# Mutating a minibinder against ubiquitin-conjugating enzyme E2 S

The target is ubiquitin-conjugating enzyme E2 S: MSSMSNLENHNPQVIRQVSKEVKTLTTEQLEGIQIMVNESNLTDIQAVIEGPAGTPYAGGQFRVQLTLPKDFPANPPKAYFLTKIFHPNVAASGEICVNTLKKDWKSDLGIKHILLTIKCLLIVPNAESALNEEAGKLLLEHYDDYSQRAKLMTDIHARPSCSKADSDDEGCSSSKKIASDNKIQDKKKEKLMKEKRKILRRL

The starting binder is: PEEILRDFDRELEGVTTFAELERVQNKYHARIARYRRRNPGMSKKEGRRLFRRALRRLRKRLAIVHPLEQERERRNQ

Folding the sequences together gives this model.
Amino acid sequence: MSSMSNLENHNPQVIRQVSKEVKTLTTEQLEGIQIMVNESNLTDIQAVIEGPAGTPYAGGQFRVQLTLPKDFPANPPKAYFLTKIFHPNVAASGEICVNTLKKDWKSDLGIKHILLTIKCLLIVPNAESALNEEAGKLLLEHYDDYSQRAKLMTDIHARPSCSKADSDDEGCSSSKKIASDNKIQDKKKEKLMKEKRKILRRL
Amino acid sequence: PEEILRDFDRELEGVTTFAELERVQNKYHARIARYRRRNPGMSKKEGRRLFRRALRRLRKRLAIVHPLEQERERRNQ
Repeated sequence: MSSMSNLENHNPQVIRQVSKEVKTLTTEQLEGIQIMVNESNLTDIQAVIEGPAGTPYAGGQFRVQLTLPKDFPANPPKAYFLTKIFHPNVAASGEICVNTLKKDWKSDLGIKHILLTIKCLLIVPNAESALNEEAGKLLLEHYDDYSQRAKLMTDIHARPSCSKADSDDEGCSSSKKIASDNKIQDKKKEKLMKEKRKILRRL
Repeated sequence: PEEILRDFDRELEGVTTFAELERVQNKYHARIARYRRRNPGMSKKEGRRLFRRALRRLRKRLAIVHPLEQERERRNQ
């Protein structure tokens, strides 16, 4: 039996250290970052990062997962966006590429540093490590198109739920509750869809 | 294009908040895009290089702004 592992064969000292850090982060109340505790797997750390103001991600809530390797902290976690996002440093799978989690990893960095690095990546993308080549190309060659597409993906996938009853969580594109109230809203929506088609055509 | 980056450097010098950084970033992304449209003789390689140089400046300023904003968050708790 593997007495040094609790949930996924991790060292009990590591599990205790991670639990202490997560508890500390919960009380620190980092702006725009909310830690989510997974009671059934303490090595699976999740957080919600709010899209920073002034970015295409503003108004979005992005769920991030950090998966600790068995030899953590000798090796870094893998980080994933669970919420779909259009970002140069995020692969289609959701994997996040940042040097801190690769060649610049240090065993004393901790969970807080990783989450803050991801927030900073939302503010200023890194063109030198693009996992999403399409987003990286748009960032460098057609910034307005990149921004509009990132904003569109945020509006589609990252908006917080408006209602818990019968409502569909998929969309800011749901016009059901407002369609009969405002003709200006109809024009705005049609103009937005036309703009989205222009963006997609340029790709 | 050197003038755009010099103006960008000058405007970034006083930036200490995320809001200021985002505002300056959006201004200069728009200004670079406008410059590229008005100068179609500029190669794609040159255009990418100009934008990369702007992004490097933003990342450097972010490294200064990030600790300042983190300290502001602590005081607001």

Nothing here is measured in a lab: the structures are predicted, and each effect is judged from the computed interface.

## Trial 1: Arg59Leu

Arg59Leu is predicted to impair binding relative to the starting design, our first incumbent. Arg59, on binder helix 3, only grazes target Val124, Pro125 and Asn126, yet the leucine variant cannot be placed reliably on the target. Such light contacts do not explain the loss.

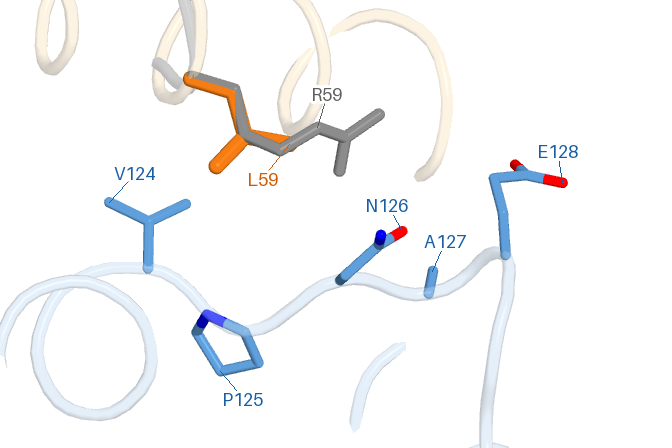
Arg59Leu laid onto the incumbent's pose near target Val124 to Glu128, with the old side chain gray, the new one orange and target residues blue. Here and below, any dashes link polar atoms that lie close in one sampled model; only those that persist from model to model count as bonds in the text.

## Trial 2: Leu58Glu

Leu58Glu, also on helix 3, is predicted to impair binding severely. The leucine rests against target Val124, while the glutamate variant has no dependable pose. Pressing a carboxylate against valine probably costs hydration and gives little back.

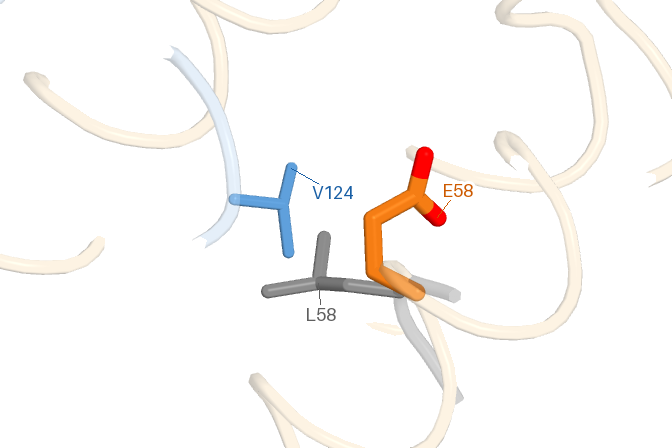
Leu58Glu beside target Val124.

## Trial 3: Leu55Glu

One turn earlier, Leu55Glu impairs predicted binding. Leu55 packs against target Leu139, and with glutamate the binder's placement becomes uncertain. Losing a well-fitted hydrophobic contact is the likely cause.

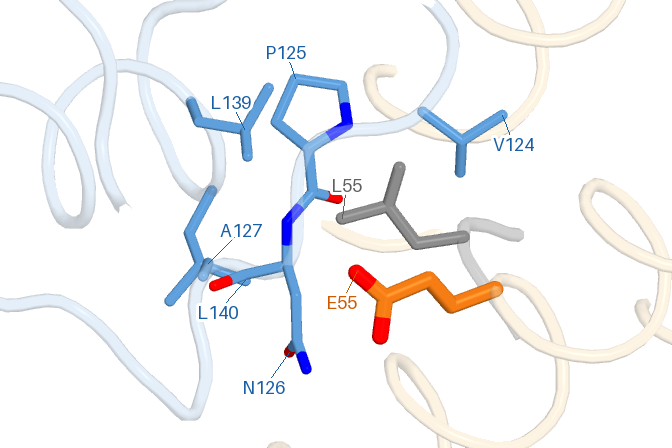
Leu55Glu among target Val124 to Ala127, Leu139 and Leu140.

## Trial 4: Leu55Ile

With Leu55Ile, the prediction is a large impairment of binding. Leucine's contact with target Leu139 gives way to a complex too uncertain to interpret. Isoleucine is similarly greasy but branches closer to the backbone, which suggests that shape matters here.

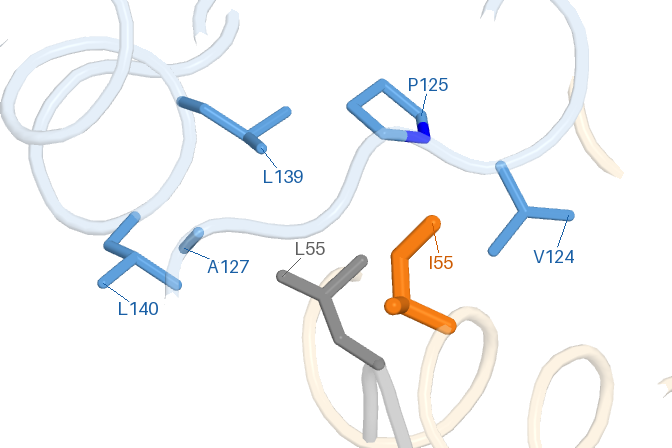
Leu55Ile with target Val124, Pro125, Ala127, Leu139 and Leu140.

## Trial 5: Arg36Gln

On helix 2, Arg36Gln is predicted to impair binding. The arginine hydrogen-bonds to the backbone of target Leu140 and lies against Glu141. No trustworthy pose emerges with glutamine, which may be too short to do both jobs.

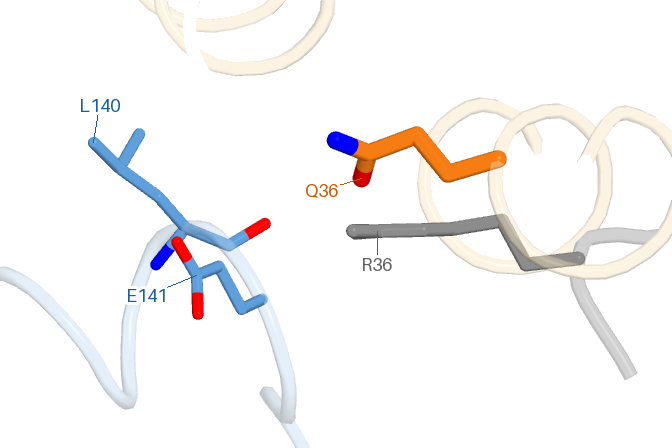
Arg36Gln next to target Leu140 and Glu141.

## Trial 6: Leu62Phe

Leu62Phe sharply impairs modelled binding. From helix 3, the leucine covers target Cys120 and Val124, whereas the phenylalanine variant has no clear placement. A rigid ring plausibly fits poorly in a space that suits leucine.

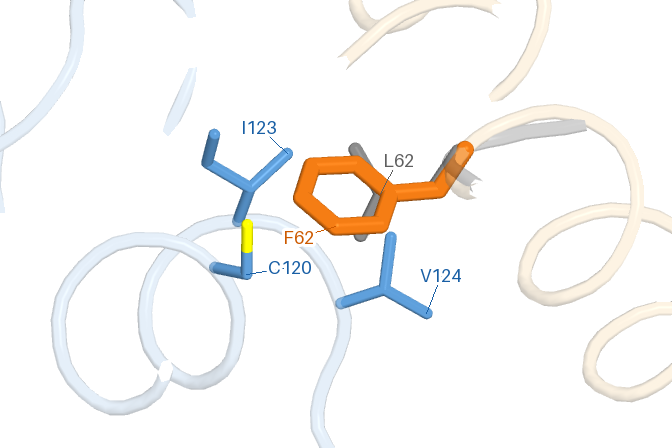
Leu62Phe laid onto the incumbent's pose, with target Cys120, Ile123 and Val124.

## Trial 7: Glu73Gln

Glu73Gln, near the end of helix 3, is predicted to improve binding and joins the incumbent. Glu73 forms a salt bridge with target Lys119, but it also packs against target Glu31 and hydrogen-bonds to its backbone, bringing two negative charges together.

Glutamine gives up the salt bridge, keeps the packing and backbone bond, and adds a hydrogen bond to the Glu31 side chain. Swapping repulsion for an amide donor apparently pays, even though binder Glu69 now sits near that same target acid.

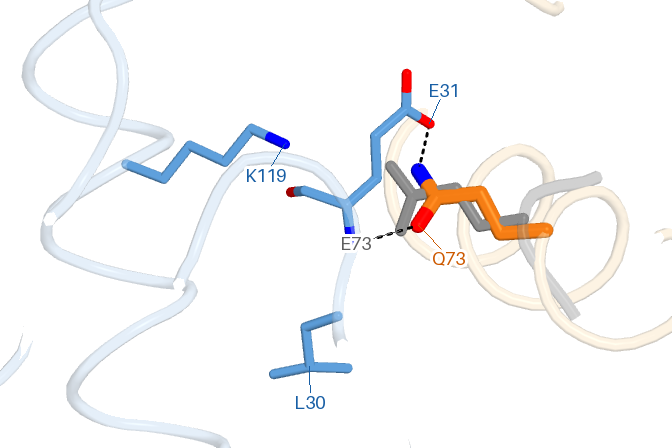
Glu73Gln with target Leu30, Glu31 and Lys119.

## Trial 8: Gln25Val

Added to the Gln73 incumbent, Gln25Val is predicted to impair binding greatly. Gln25 reaches from helix 2 to hydrogen-bond with the backbone of target Ile123. Valine's short, nonpolar side chain cannot make that bond, which may be why the variant lacks a reliable pose.

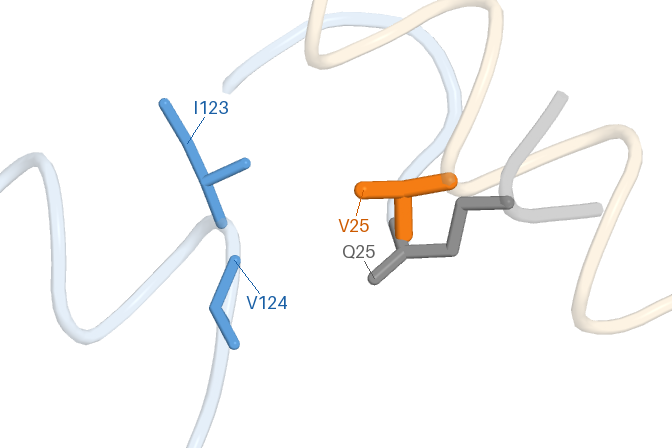
Gln25Val near target Ile123 and Val124.

## Trial 9: Arg37Met

Arg37Met, on helix 2, impairs computed binding. Arginine just brushes target Asp144, and methionine makes no consistent target contact. A loose charge attraction may be lost, but the contacts give little to go on.

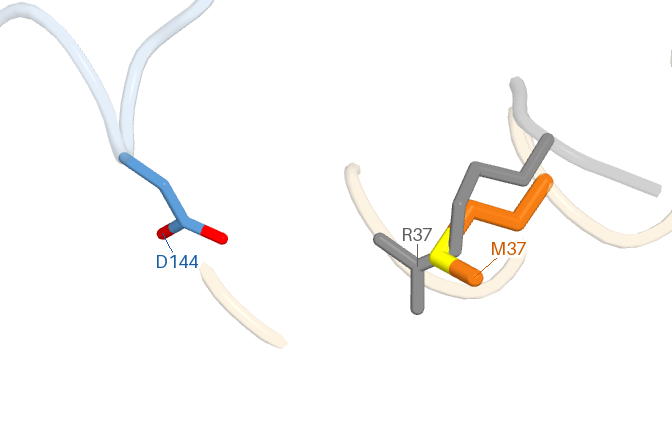
Arg37Met and target Asp144.

## Trial 10: Leu58Ile

For Leu58Ile, binding is predicted to be heavily impaired. Both side chains pack against target Val124, but the salt bridge from binder Arg52 to target Glu128 disappears. The different branching could shift helix 3, although the contacts do not fully account for so large an effect.

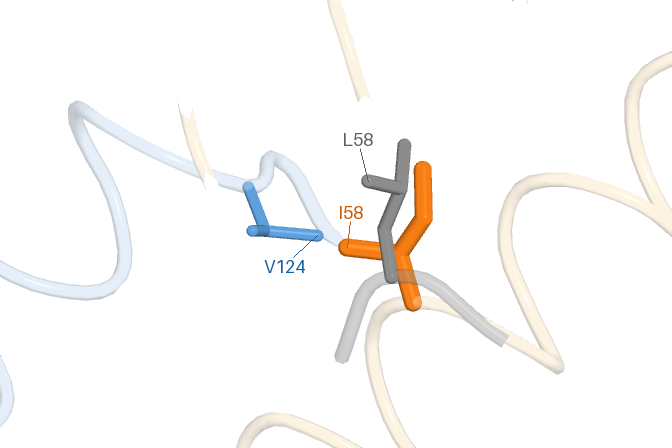
Leu58Ile beside target Val124.

## Trial 11: Phe51Val

Phe51Val is predicted to improve binding and is carried forward with Glu73Gln. On helix 3, the phenylalanine touches target Leu139, Leu140 and Tyr143, while valine reaches only Leu140. Elsewhere, binder Glu22 gains packing against target Thr55. Removing the ring may let the binder settle more comfortably, despite the reduced local contact.

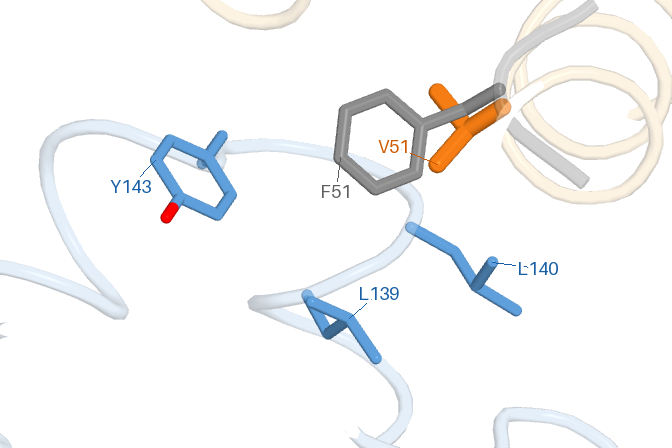
Phe51Val with target Leu139, Leu140 and Tyr143.

## Trial 12: Leu55Glu

Repeated in the incumbent carrying Val51 and Gln73, Leu55Glu is predicted to impair binding by a wide margin. Leucine's packing against target Leu139 dwindles to glancing contacts with Pro125, Asn126, Ala127 and Leu139. None of these offers a positive charge, so glutamate seems to lose the fit without compensation.

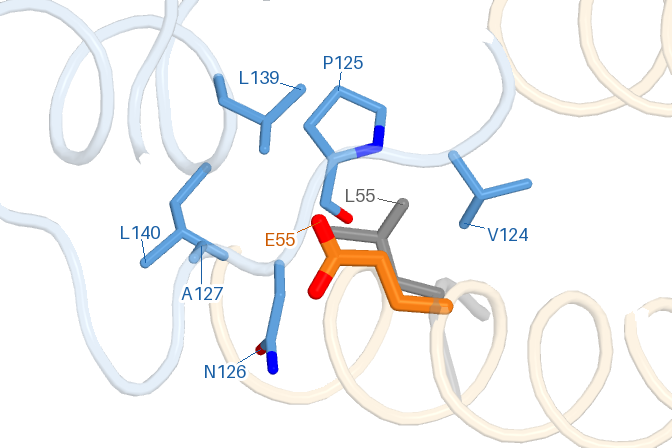
Leu55Glu amid target Val124 to Ala127, Leu139 and Leu140.

## Trial 13: Leu62Ile

Leu62Ile is expected to impair binding. Isoleucine meets target Cys120 and Val124 just as leucine does, so the contact partners do not explain the difference. Together with the phenylalanine result, this suggests a preference for leucine's particular shape.

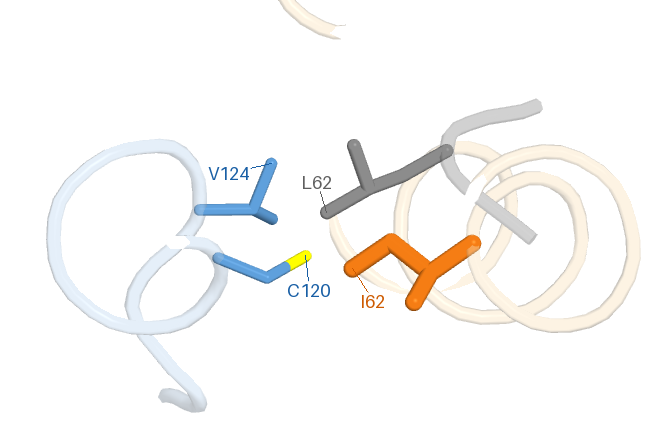
Leu62Ile against target Cys120 and Val124.

## Trial 14: Glu22Ile

Glu22Ile, on helix 2, is predicted to improve binding greatly and enters the incumbent. Glutamate lies against the target loop at Gly54 and Thr55. Isoleucine keeps those contacts and also reaches target Ile123. The gain probably comes from replacing a charge with a hydrophobic group that spans loop and helix.

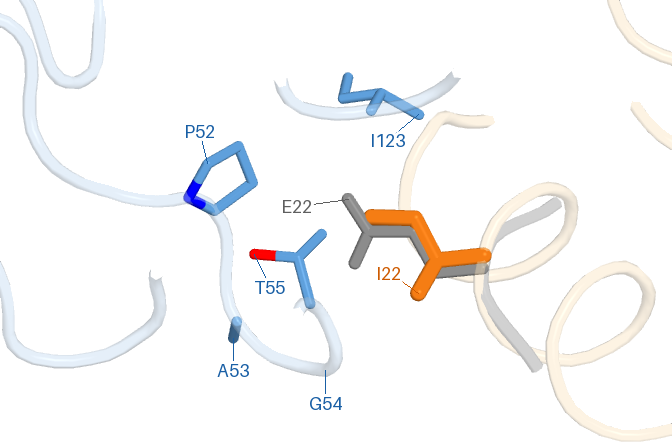
Glu22Ile with target Pro52 to Thr55 and Ile123.

## Trial 15: Thr17Asn

Thr17Asn leaves predicted binding essentially unchanged, and the incumbent stays. Neither residue makes lasting contact with the target from this binder loop, consistent with a neutral swap between small polar side chains.

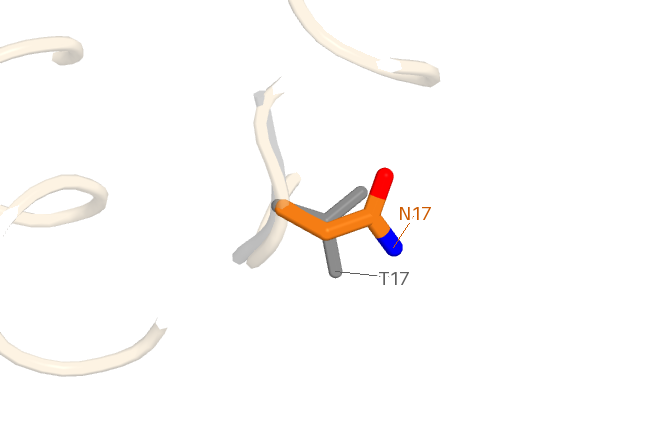
Thr17Asn, with no target residue close enough to draw.

## Trial 16: Arg48Asn

On helix 3, Arg48Asn makes little difference to predicted binding and is not kept. Arginine packs against target Leu140 and Glu141 and forms a salt bridge with the latter, while asparagine retains only Leu140. Binder Arg36 also stops packing against Glu141, but binder Lys44 makes contact there, perhaps compensating.

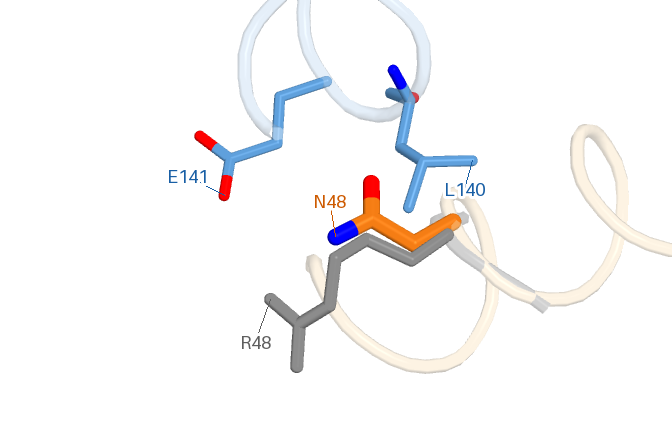
Arg48Asn near target Leu140 and Glu141.

## Trial 17: Arg48Asp

With Arg48Asp, binding is predicted to stay about the same, so Arg48 remains. Aspartate still touches target Leu140 and Glu141, but the salt bridge becomes a pairing of like charges, and binder Arg36 loses its packing against Glu141. Tolerance of a charge reversal suggests that this bridge contributes little.

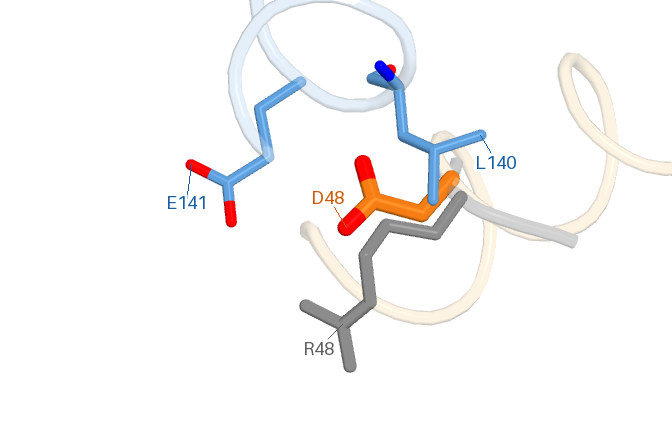
Arg48Asp beside target Leu140 and Glu141.

## The design with Glu22Ile, Phe51Val and Glu73Gln

The best design overall combines these three mutations: PEEILRDFDRELEGVTTFAELIRVQNKYHARIARYRRRNPGMSKKEGRRLVRRALRRLRKRLAIVHPLEQERQRRNQ

Its interface is modelled with confidence, and its predicted binding is far better than that of the start.

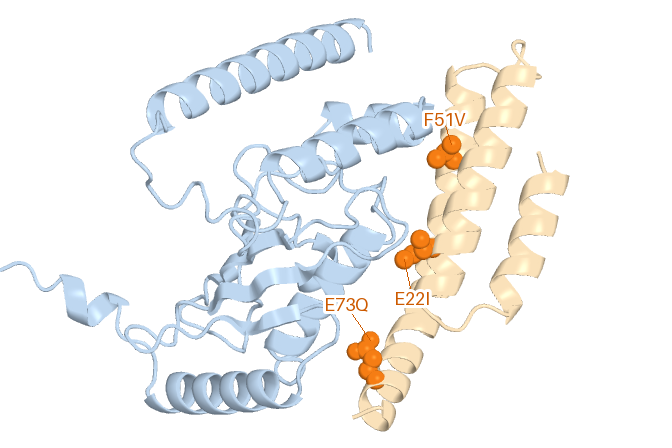
The final complex, with the target pale blue, the binder pale orange and the side chains changed from the start as orange spheres.

## What this target wants from a binder

The predictions favor a closely fitted hydrophobic center, with binder Leu55 on target Leu139, Leu58 on Val124, and Leu62 on Cys120 and Val124. They disfavor isoleucine at all three positions, glutamate at 55 or 58, and phenylalanine at 62. Nearby, they prefer isoleucine over glutamate at binder position 22, against target Gly54, Thr55 and Ile123, and valine over the bulkier phenylalanine at 51, against target Leu140.

Around that center, they favor long polar side chains that reach the target's backbone: binder Gln25 to Ile123 and Arg36 to Leu140. Beside target Glu31, they prefer neutral glutamine to an acid at binder position 73, although only its packing persists in the final model. Binder Arg37 and Arg59 fare better than the nonpolar replacements tried, for unclear reasons, while positions 17 and 48 appear tolerant.